# Fitting a nanobody to a charged site on a phosphatase

Charged side chains are comfortable in water, so a binder that covers them must replace the partners they lose. This site poses that problem repeatedly: its helices and loops mix arginines, lysines and glutamates with hydrophobic and aromatic residues. The target is a HAD family phosphatase from a Phycisphaerales bacterium, and the binder is a nanobody.

Target sequence: MSGHGEGGWGGRGEIRAVVFDLGGVVVKICRSWKEACAAAGEPFHEIAMSPEVLAARKALVRRFEVDAMGEAEFFEAVAGTTGGLYSAEQFRRIHEAWILAEYPGVAGLIDELHDAGVTTGVLSNTNACHWRQLAPHASIAGHKAKFATPAKVRHLHASHLLKLAKPERAIYDEFARLVSLSPGSLLFFDDLEENVHGARGAGWKAEQVDHTGDTAAQMRGHLRTHGVL

Starting nanobody: QVQLQESGGGLVQPGGSLRLSCSASGSTFDISLMGWYRQALGKQRELVANILTDGTADYIDSVKGRFTISRDNAKNMVYLQMNSLKPEDTAVYFCNARERGYSFAWGRDDYWGQGTQVTVSS

This is the structural model for those sequences.
């Protein structure tokens, strides 16, 4: 019998939605503070990478990722962890430079899924500052996201808006509730093993993407295996 | 900084059992995924099993039903119970710990133990 839930015979549950992570799947991001400093044209200070400073900075990122602190407050606090090596404004510039480009072919893949009658979504751990580059902001007149591909999906969700984060079970349960689909009909792509593992634990289908390669080609291969394309 | 210390390896006959332990120390608050990898002589390191903080576990097919991964978050311990051992399970077993990914942090760290030898031979 199928290991995917139902013991019936019509076979296995049909994939009704394909859900994408953003960083490492749809958009290319910096992979180190040094790379981000270079992308922003800001100096890199090795001392700002001490274990104590990094732990403090990471704790602030966790709060910002779930909207547990405001944007201005975040940049002031994170700059403060460095003892004046970076100003809040420098941190903001480095932060804004973090998202580098879109992966080729993903926008076309989203179109193909829609043409095949499959809906699409995004489920991203991110923050309010980056989100302005990734999604339209209805409260800002004339605003357009810098990267257009994420908003092509039908269900656009993020950690700072849900106040939940991958790989915690709750974010996957909430996504499924919001789209009104059973977990077994969702196929998730993420470049981080823990996020894929969390989705599977919540009853989704999920596949890991190697961010160093052609992410669209990898996802097409998985989609064929799952009978979606 | 996280340090991992494995124990429990050894020599065992086919069909036997071993229990591996991994102790994690240091700044473990951001560790979301822990697991066991193994490396047989002349081969690449491969995943065996991993486990999230909430106990959700996954296994490679060749060990499913024979190995059980578990985790004690209060003690910062992860265990691999290996039953029905076969000669092809012979390898150095490494404990691994991974930080939860960050949307824009300065990277994430993988931490590795030094490994413990498991030998299954008649």
């Amino acid at each position: 019998m199928s290991g995917h839930g139902e013991g019936g015979w019509g076979g296995r549950g049909e994939i009704r939605a394909v859900v994408f992570d953003l960083g490492g799947v749809v958009v290319k991001i910096c992979r180190s503070w040094k790379e981000a400093c270079a992308a922003a044209g800001e100096p890199f200070h090795e001392i700002a990478m001490s274990p104590e400073v990094l732990a403090a900075r990471k704790a602030l990122v966790r709060r910002f990722e779930v909207d547990a602190m405001g944007e201005a407050e975040f940049f002031e606090a994170v700059a403060g962890t460095t003892g004046g090596l970076y100003s809040a404004e420098q941190f903001r510039r480095i932060h804004e430079a973090w998202i580098l480009a879109e992966y080729p072919g993903v926008a076309g893949l989203i179109d193909e899924l829609h043409d095949a009658g499959v809906t699409t979504g995004v489920l991203s751990n991110t923050n309010a500052c980056h989100w302005r580059q990734l999604a339209p902001h209805a409260s800002i007149a004339g605003h357009k996201a810098k990267f257009a591909t994420p908003a092509k999906v039908r269900h656009l969700h993020a950690s700072h808006l849900l106040k939940l984060a991958k790989p915690e079970r709750a974010i996957y349960d909430e996504f499924a509730r919001l789209v009104s689909l059973s977990p077994g009909s969702l196929l998730f792509f993420d470049d981080l093993e823990e996020n894929v593992h969390g989705a599977r634990g919540a009853g989704w289908k999920a596949e890991q993407v190697d961010h160093t390669g052609d992410t669209a080609a990898q996802m097409r291969g998985h989609l064929r295996t799952h009978g979606v394309l | 900084q996280v340090q991992l210390q494995e124990s429990g390896g050894g020599l065992v006959q086919p069909g036997g059992s071993l229990r591996l332990s991994c102790s994690a120390s240091g700044s473990t608050f951001d560790i979301s995924l822990m697991g066991w990898y193994r490396q047989a002589l002349g081969k690449q390191r491969e995943l065996v099993a991993n486990i999230l903080t909430d106990g959700t576990a996954d296994y490679i097919d060749s060990v499913k039903g024979r190995f059980t991964i578990s985790r004690d978050n209060a003690k910062n311990m992860v265990y691999l119970q290996m039953n029905s051992l076969k000669p092809e399970d012979t390898a150095v077993y490494f404990c691994n710990a991974r930080e939860r990914g960050y949307s824009f942090a300065w990277g994430r760290d993988d931490y590795w133990g030094q490994g413990t030898q498991v030998t299954v031979s008649s």

All structures and binding effects here come from computation, not experiment. Residues are numbered sequentially along each chain, without an antibody numbering scheme. Every substitution is in the nanobody, and each mutant is built on and compared with the current lead, initially the starting design.

## 1. What comes of changing leucine 52 to methionine and serine 103 to aspartate?

Predicted binding is weaker. In CDR2, Met52 keeps leucine's contacts with the target's Pro167 and His197 but loses Glu194. In CDR3, Ser103 hydrogen-bonds to the target's Glu65 and Trp98. Asp103 instead forms a salt bridge with the target's Lys166, close to its Asp21, Asp190 and Asp191. Repulsion from those acids may outweigh the bridge, though either substitution could be responsible.

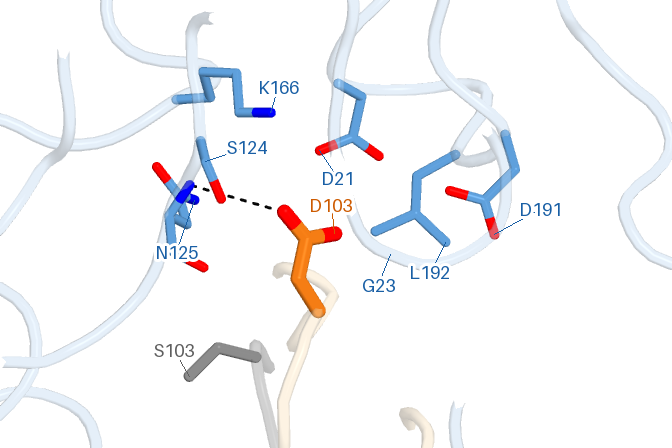
Serine 103 to aspartate, with the old side chain gray, the new one orange and target residues, including Asp21, Lys166 and Asp191, blue. Here and below, any dashes link polar atoms that lie close in one sampled model; the text follows the consensus of the predictions, so the two can differ.

## 2. How does leucine 52 to proline fare?

Predicted affinity falls sharply. Leu52 rests against the target's Pro167, Glu194 and His197, but the proline mutant cannot be placed reliably on the target. Proline restricts the backbone and lacks an amide hydrogen, so it may distort CDR2.

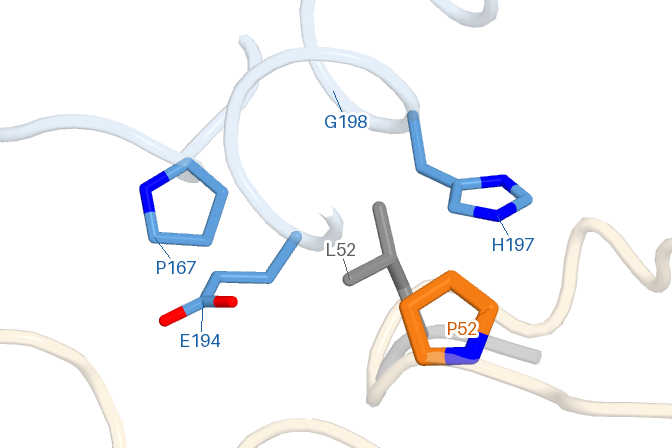
Leucine 52 to proline, with the target's Pro167, Glu194 and His197.

## 3. What about aspartate 58 to glutamate with serine 103 to glutamine?

Computed binding goes up, and this mutant becomes the current lead. Glu58, in CDR2, retains aspartate's contacts with the target's His197, and its longer side chain reaches the target's Arg200 for a salt bridge. Gln103 trades Glu65 for hydrogen bonds to the target's Asp21 and Asp191. A neutral amide plausibly suits this acidic cluster better than aspartate does, but the two substitutions share the credit.

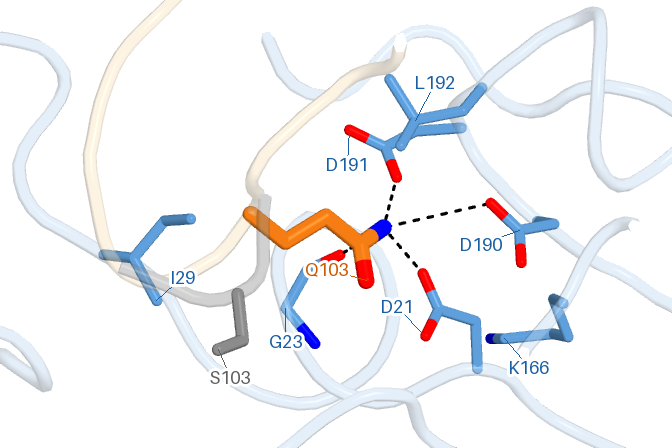
Serine 103 to glutamine, with the target's Asp21, Asp190 and Asp191.

## 4. What follows from glycine 101 to tyrosine plus glycine 107 to isoleucine?

The result is a predicted loss. Gly101 makes a backbone hydrogen bond to the target's Glu194, which Tyr101 exchanges for packing against the target's Ile29 and Leu192. Gly107 only grazes the target's Arg31, and Ile107 finds no lasting partner. The nanobody's Phe104 and Trp106 each lose contact with part of the site, suggesting that replacing both glycines shifts CDR3.

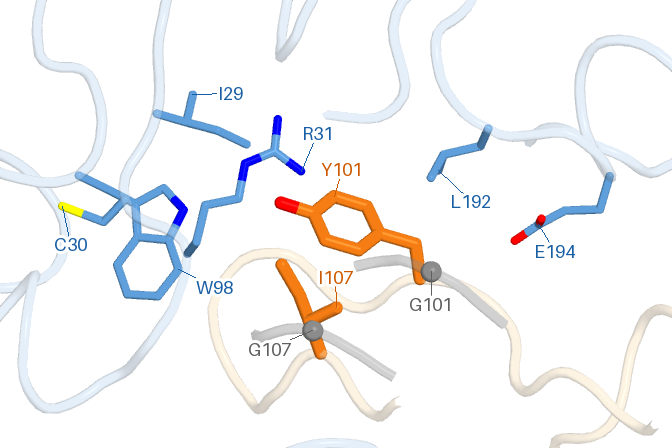
Glycine 101 to tyrosine and glycine 107 to isoleucine, with the target's Ile29, Arg31 and Leu192.

## 5. What does threonine 56 to serine do?

Predicted binding is stronger, so Ser56 joins the current lead. Both residues hydrogen-bond through their backbone to the target's His197. Elsewhere, the nanobody's Asn50 gains a hydrogen bond to that histidine while Glu58 loses one, and Gln103 gains one to the target's Thr126. Removing a methyl group may let CDR2 settle differently, but the contacts offer no clear explanation.

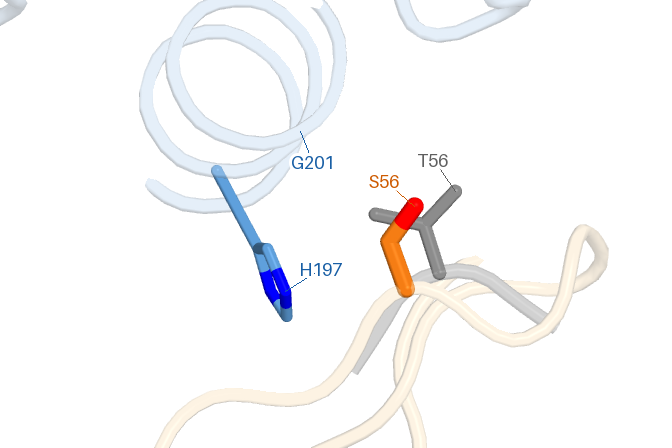
Threonine 56 to serine, with the target's His197 and Gly201.

## 6. Where do aspartate 30 to glutamate and phenylalanine 104 to tryptophan take the design?

Computed binding goes down. In CDR1, Glu30 preserves aspartate's salt bridge with the target's Arg62. Trp104 keeps phenylalanine's contacts with the target's Val61, His95 and Trp98 and adds Asn127 and His130, while neighboring Gln103 changes partners. The larger ring may crowd the loop, although the contacts do not show which substitution is costly.

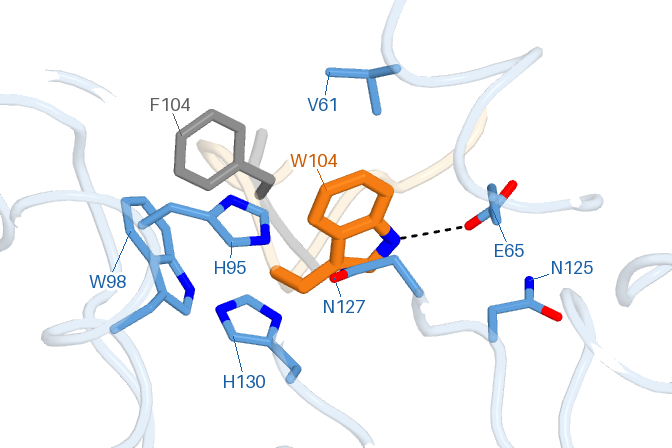
Phenylalanine 104 to tryptophan, with the target's Val61, His95, Trp98 and His130.

## 7. What happens with glycine 107 to isoleucine alone?

Predicted affinity is about the same, and the current lead stays. Here glycine hardly reaches the target's Lys58, whereas isoleucine lies against its Arg31. Meanwhile the nanobody's Phe104 moves from the target's Val61 and His95 to its Ile29 and Ile99. The loop seems to exchange contacts without net benefit.

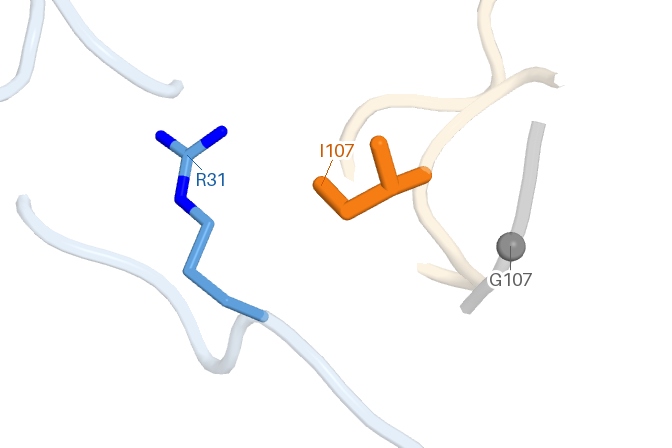
Glycine 107 to isoleucine, with the target's Arg31.

## 8. How do leucine 52 to isoleucine and glycine 101 to glutamine work out?

Predicted affinity falls. Gln101 keeps the backbone bond to the target's Glu194 and adds packing on its Leu192. Ile52, however, touches only the target's His197, giving up Pro167 and Glu194, and the nanobody's Leu33 also loses packing. Isoleucine branches nearer the backbone and may fit this patch less well, though its effect is not isolated.

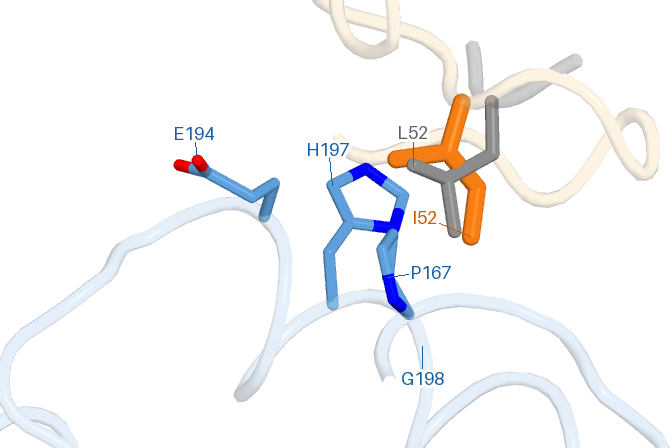
Leucine 52 to isoleucine, with the target's Pro167, Glu194 and His197.

## 9. What is the effect of serine 56 to asparagine with arginine 98 to lysine?

Computed binding holds roughly level, and neither substitution is kept. Asn56 retains serine's backbone bond to the target's His197 and adds a bond to that residue's backbone. In CDR3, Lys98 touches the target's Glu193 but lacks arginine's salt bridge to it. The effects may cancel, or both may be small.

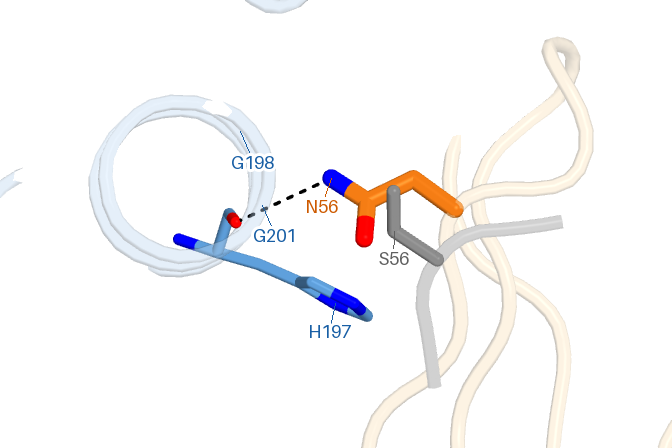
Serine 56 to asparagine, with the target's His197, Gly198 and Gly201.

## 10. What does asparagine 50 to aspartate bring?

Predicted binding is essentially unchanged, so the current lead stands. In CDR2, Asn50 hydrogen-bonds to the target's Glu193 and His197, while Asp50 keeps only the histidine. That fits the loss of the amide's hydrogen donor and suggests that the bond to Glu193 contributes little.

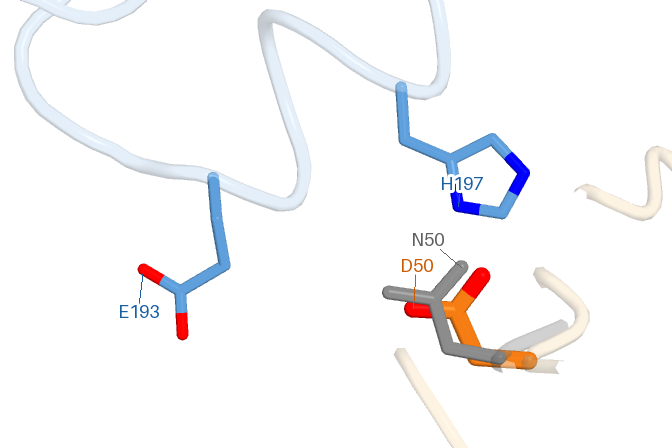
Asparagine 50 to aspartate, with the target's Glu193 and His197.

## 11. And isoleucine 51 to serine?

This gives a large predicted loss. Either residue only brushes the target's His197, so direct contact does not explain it. Ile51 probably faces the nanobody's core and supports CDR2. A small polar replacement could loosen that support, consistent with the nanobody's Asn50 losing its bond to His197.

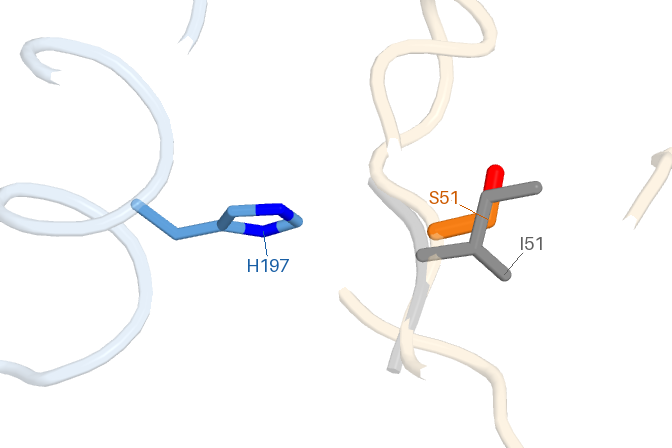
Isoleucine 51 to serine, with the target's His197.

## 12. What results from leucine 52 to isoleucine with aspartate 54 to asparagine?

The mutant's predicted binding is weaker. Position 54, in CDR2, makes only glancing contact with the target's Arg169 before and after. Ile52 again gives up the target's Pro167 and Glu194, and the nanobody's Leu33 again loses packing. The repeated pattern points toward isoleucine, though removing a negative charge near an arginine may also matter.

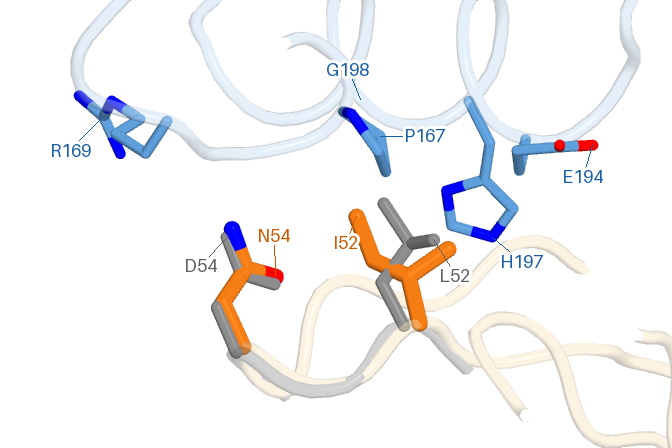
Leucine 52 to isoleucine and aspartate 54 to asparagine, with the target's Pro167, Arg169 and Glu194.

## 13. How does serine 32 to valine combine with glycine 101 to tyrosine?

Predicted affinity rises, and both substitutions enter the current lead. In CDR1, Ser32 scarcely meets the target's Pro167 and Glu194, whereas Val32 packs against both, plausibly covering the proline ring and the glutamate's carbon chain. Tyr101 swaps the backbone bond to Glu194 for contact with the target's Leu192. The same tyrosine appears in the unsuccessful fourth mutant, so either its value depends on context or valine supplies the gain.

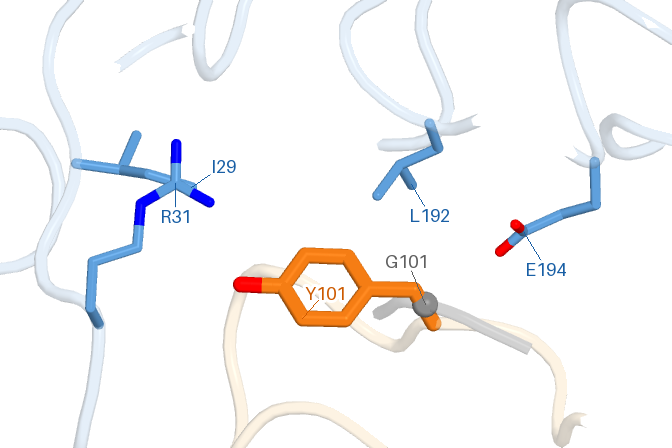
Glycine 101 to tyrosine, with the target's Ile29, Leu192 and Glu194.

## 14. What do leucine 52 to methionine and tyrosine 102 to aspartate produce?

Computed binding goes down steeply. Met52 matches leucine's contacts with the target's Pro167 and His197. In CDR3, Tyr102 lies across the target's Lys58, Val61 and Arg62 and hydrogen-bonds to the arginine, but Asp102 touches only Lys58. Losing the ring is the likelier cause: aspartate's charge complements these basic residues, yet it is too short to cover them.

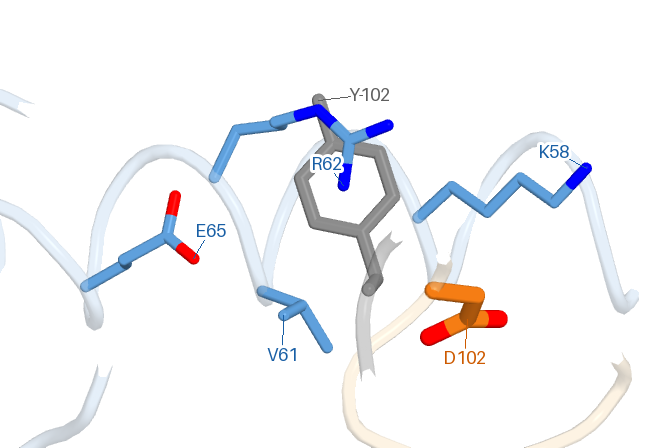
Tyrosine 102 to aspartate, with the target's Lys58, Val61 and Arg62.

## 15. What about tyrosine 102 to arginine with alanine 105 to serine?

Predicted binding is much weaker. Arg102 still touches the target's Val61 and Arg62, but puts positive charge beside that arginine and loses tyrosine's hydrogen bond. It bridges to the target's Glu65 while the nanobody's Arg100 loses its own bridge there. Ser105 contacts the target's Lys58, where alanine sits on Val61. Ring loss and repulsion are plausible causes, though serine may contribute.

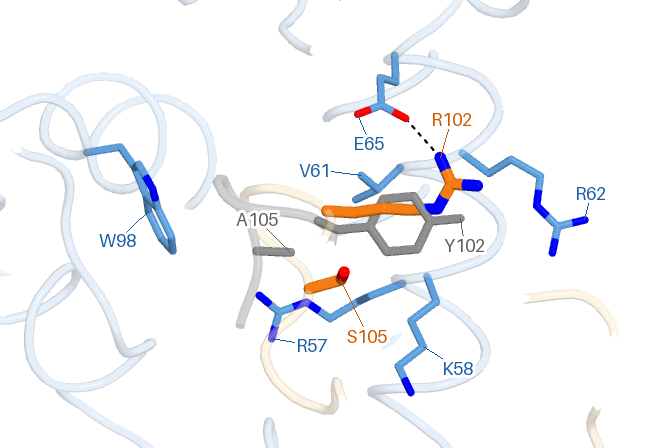
Tyrosine 102 to arginine and alanine 105 to serine, with the target's Lys58, Val61, Arg62 and Glu65.

## What does this target want from a binder?

The best design is the thirteenth mutant, carrying Val32, Ser56, Glu58, Tyr101 and Gln103. Its predicted binding is far stronger than the starting design's, and its interface is modelled with confidence.

Final nanobody: QVQLQESGGGLVQPGGSLRLSCSASGSTFDIVLMGWYRQALGKQRELVANILTDGSAEYIDSVKGRFTISRDNAKNMVYLQMNSLKPEDTAVYFCNARERYYQFAWGRDDYWGQGTQVTVSS

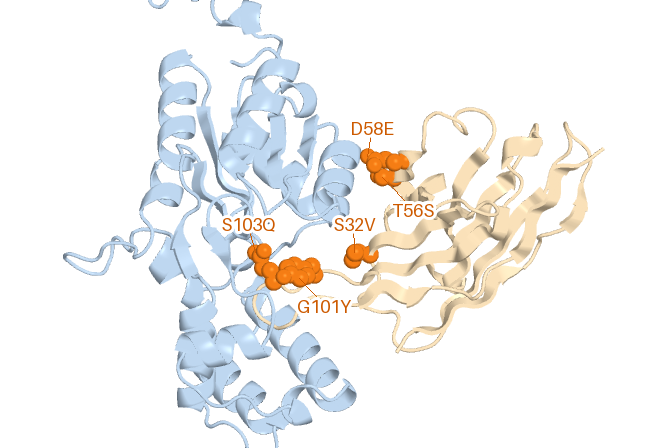
The whole final complex, with the target pale blue, the nanobody pale orange and side chains that differ from the start as orange spheres.

The predictions favor an aromatic CDR3. Tyr102 covers the target's Lys58, Val61 and Arg62, Phe104 sits against its His95, Trp98 and His130, and Trp106 meets its Met49, Leu54 and Arg57. Neutral, polar glutamine suits position 103, near the target's aspartates.

Around the target's Pro167, Glu194 and His197, the favored design uses hydrophobic Val32, Leu33 and Leu52, with isoleucine at 51 and a small serine at 56. Complementary charges complete it: the nanobody's Asp30, Asp54, Glu58 and Glu99 pair with the target's Arg62, Arg169, Arg200 and Lys58, respectively, while Arg98, Arg100 and Arg108 meet target glutamates.

The predictions argue most strongly against proline at 52 and serine at 51. Mutants with a charge at 102, aspartate at 103, tryptophan at 104, or isoleucine or methionine at 52 also fare worse, although each carries a second substitution.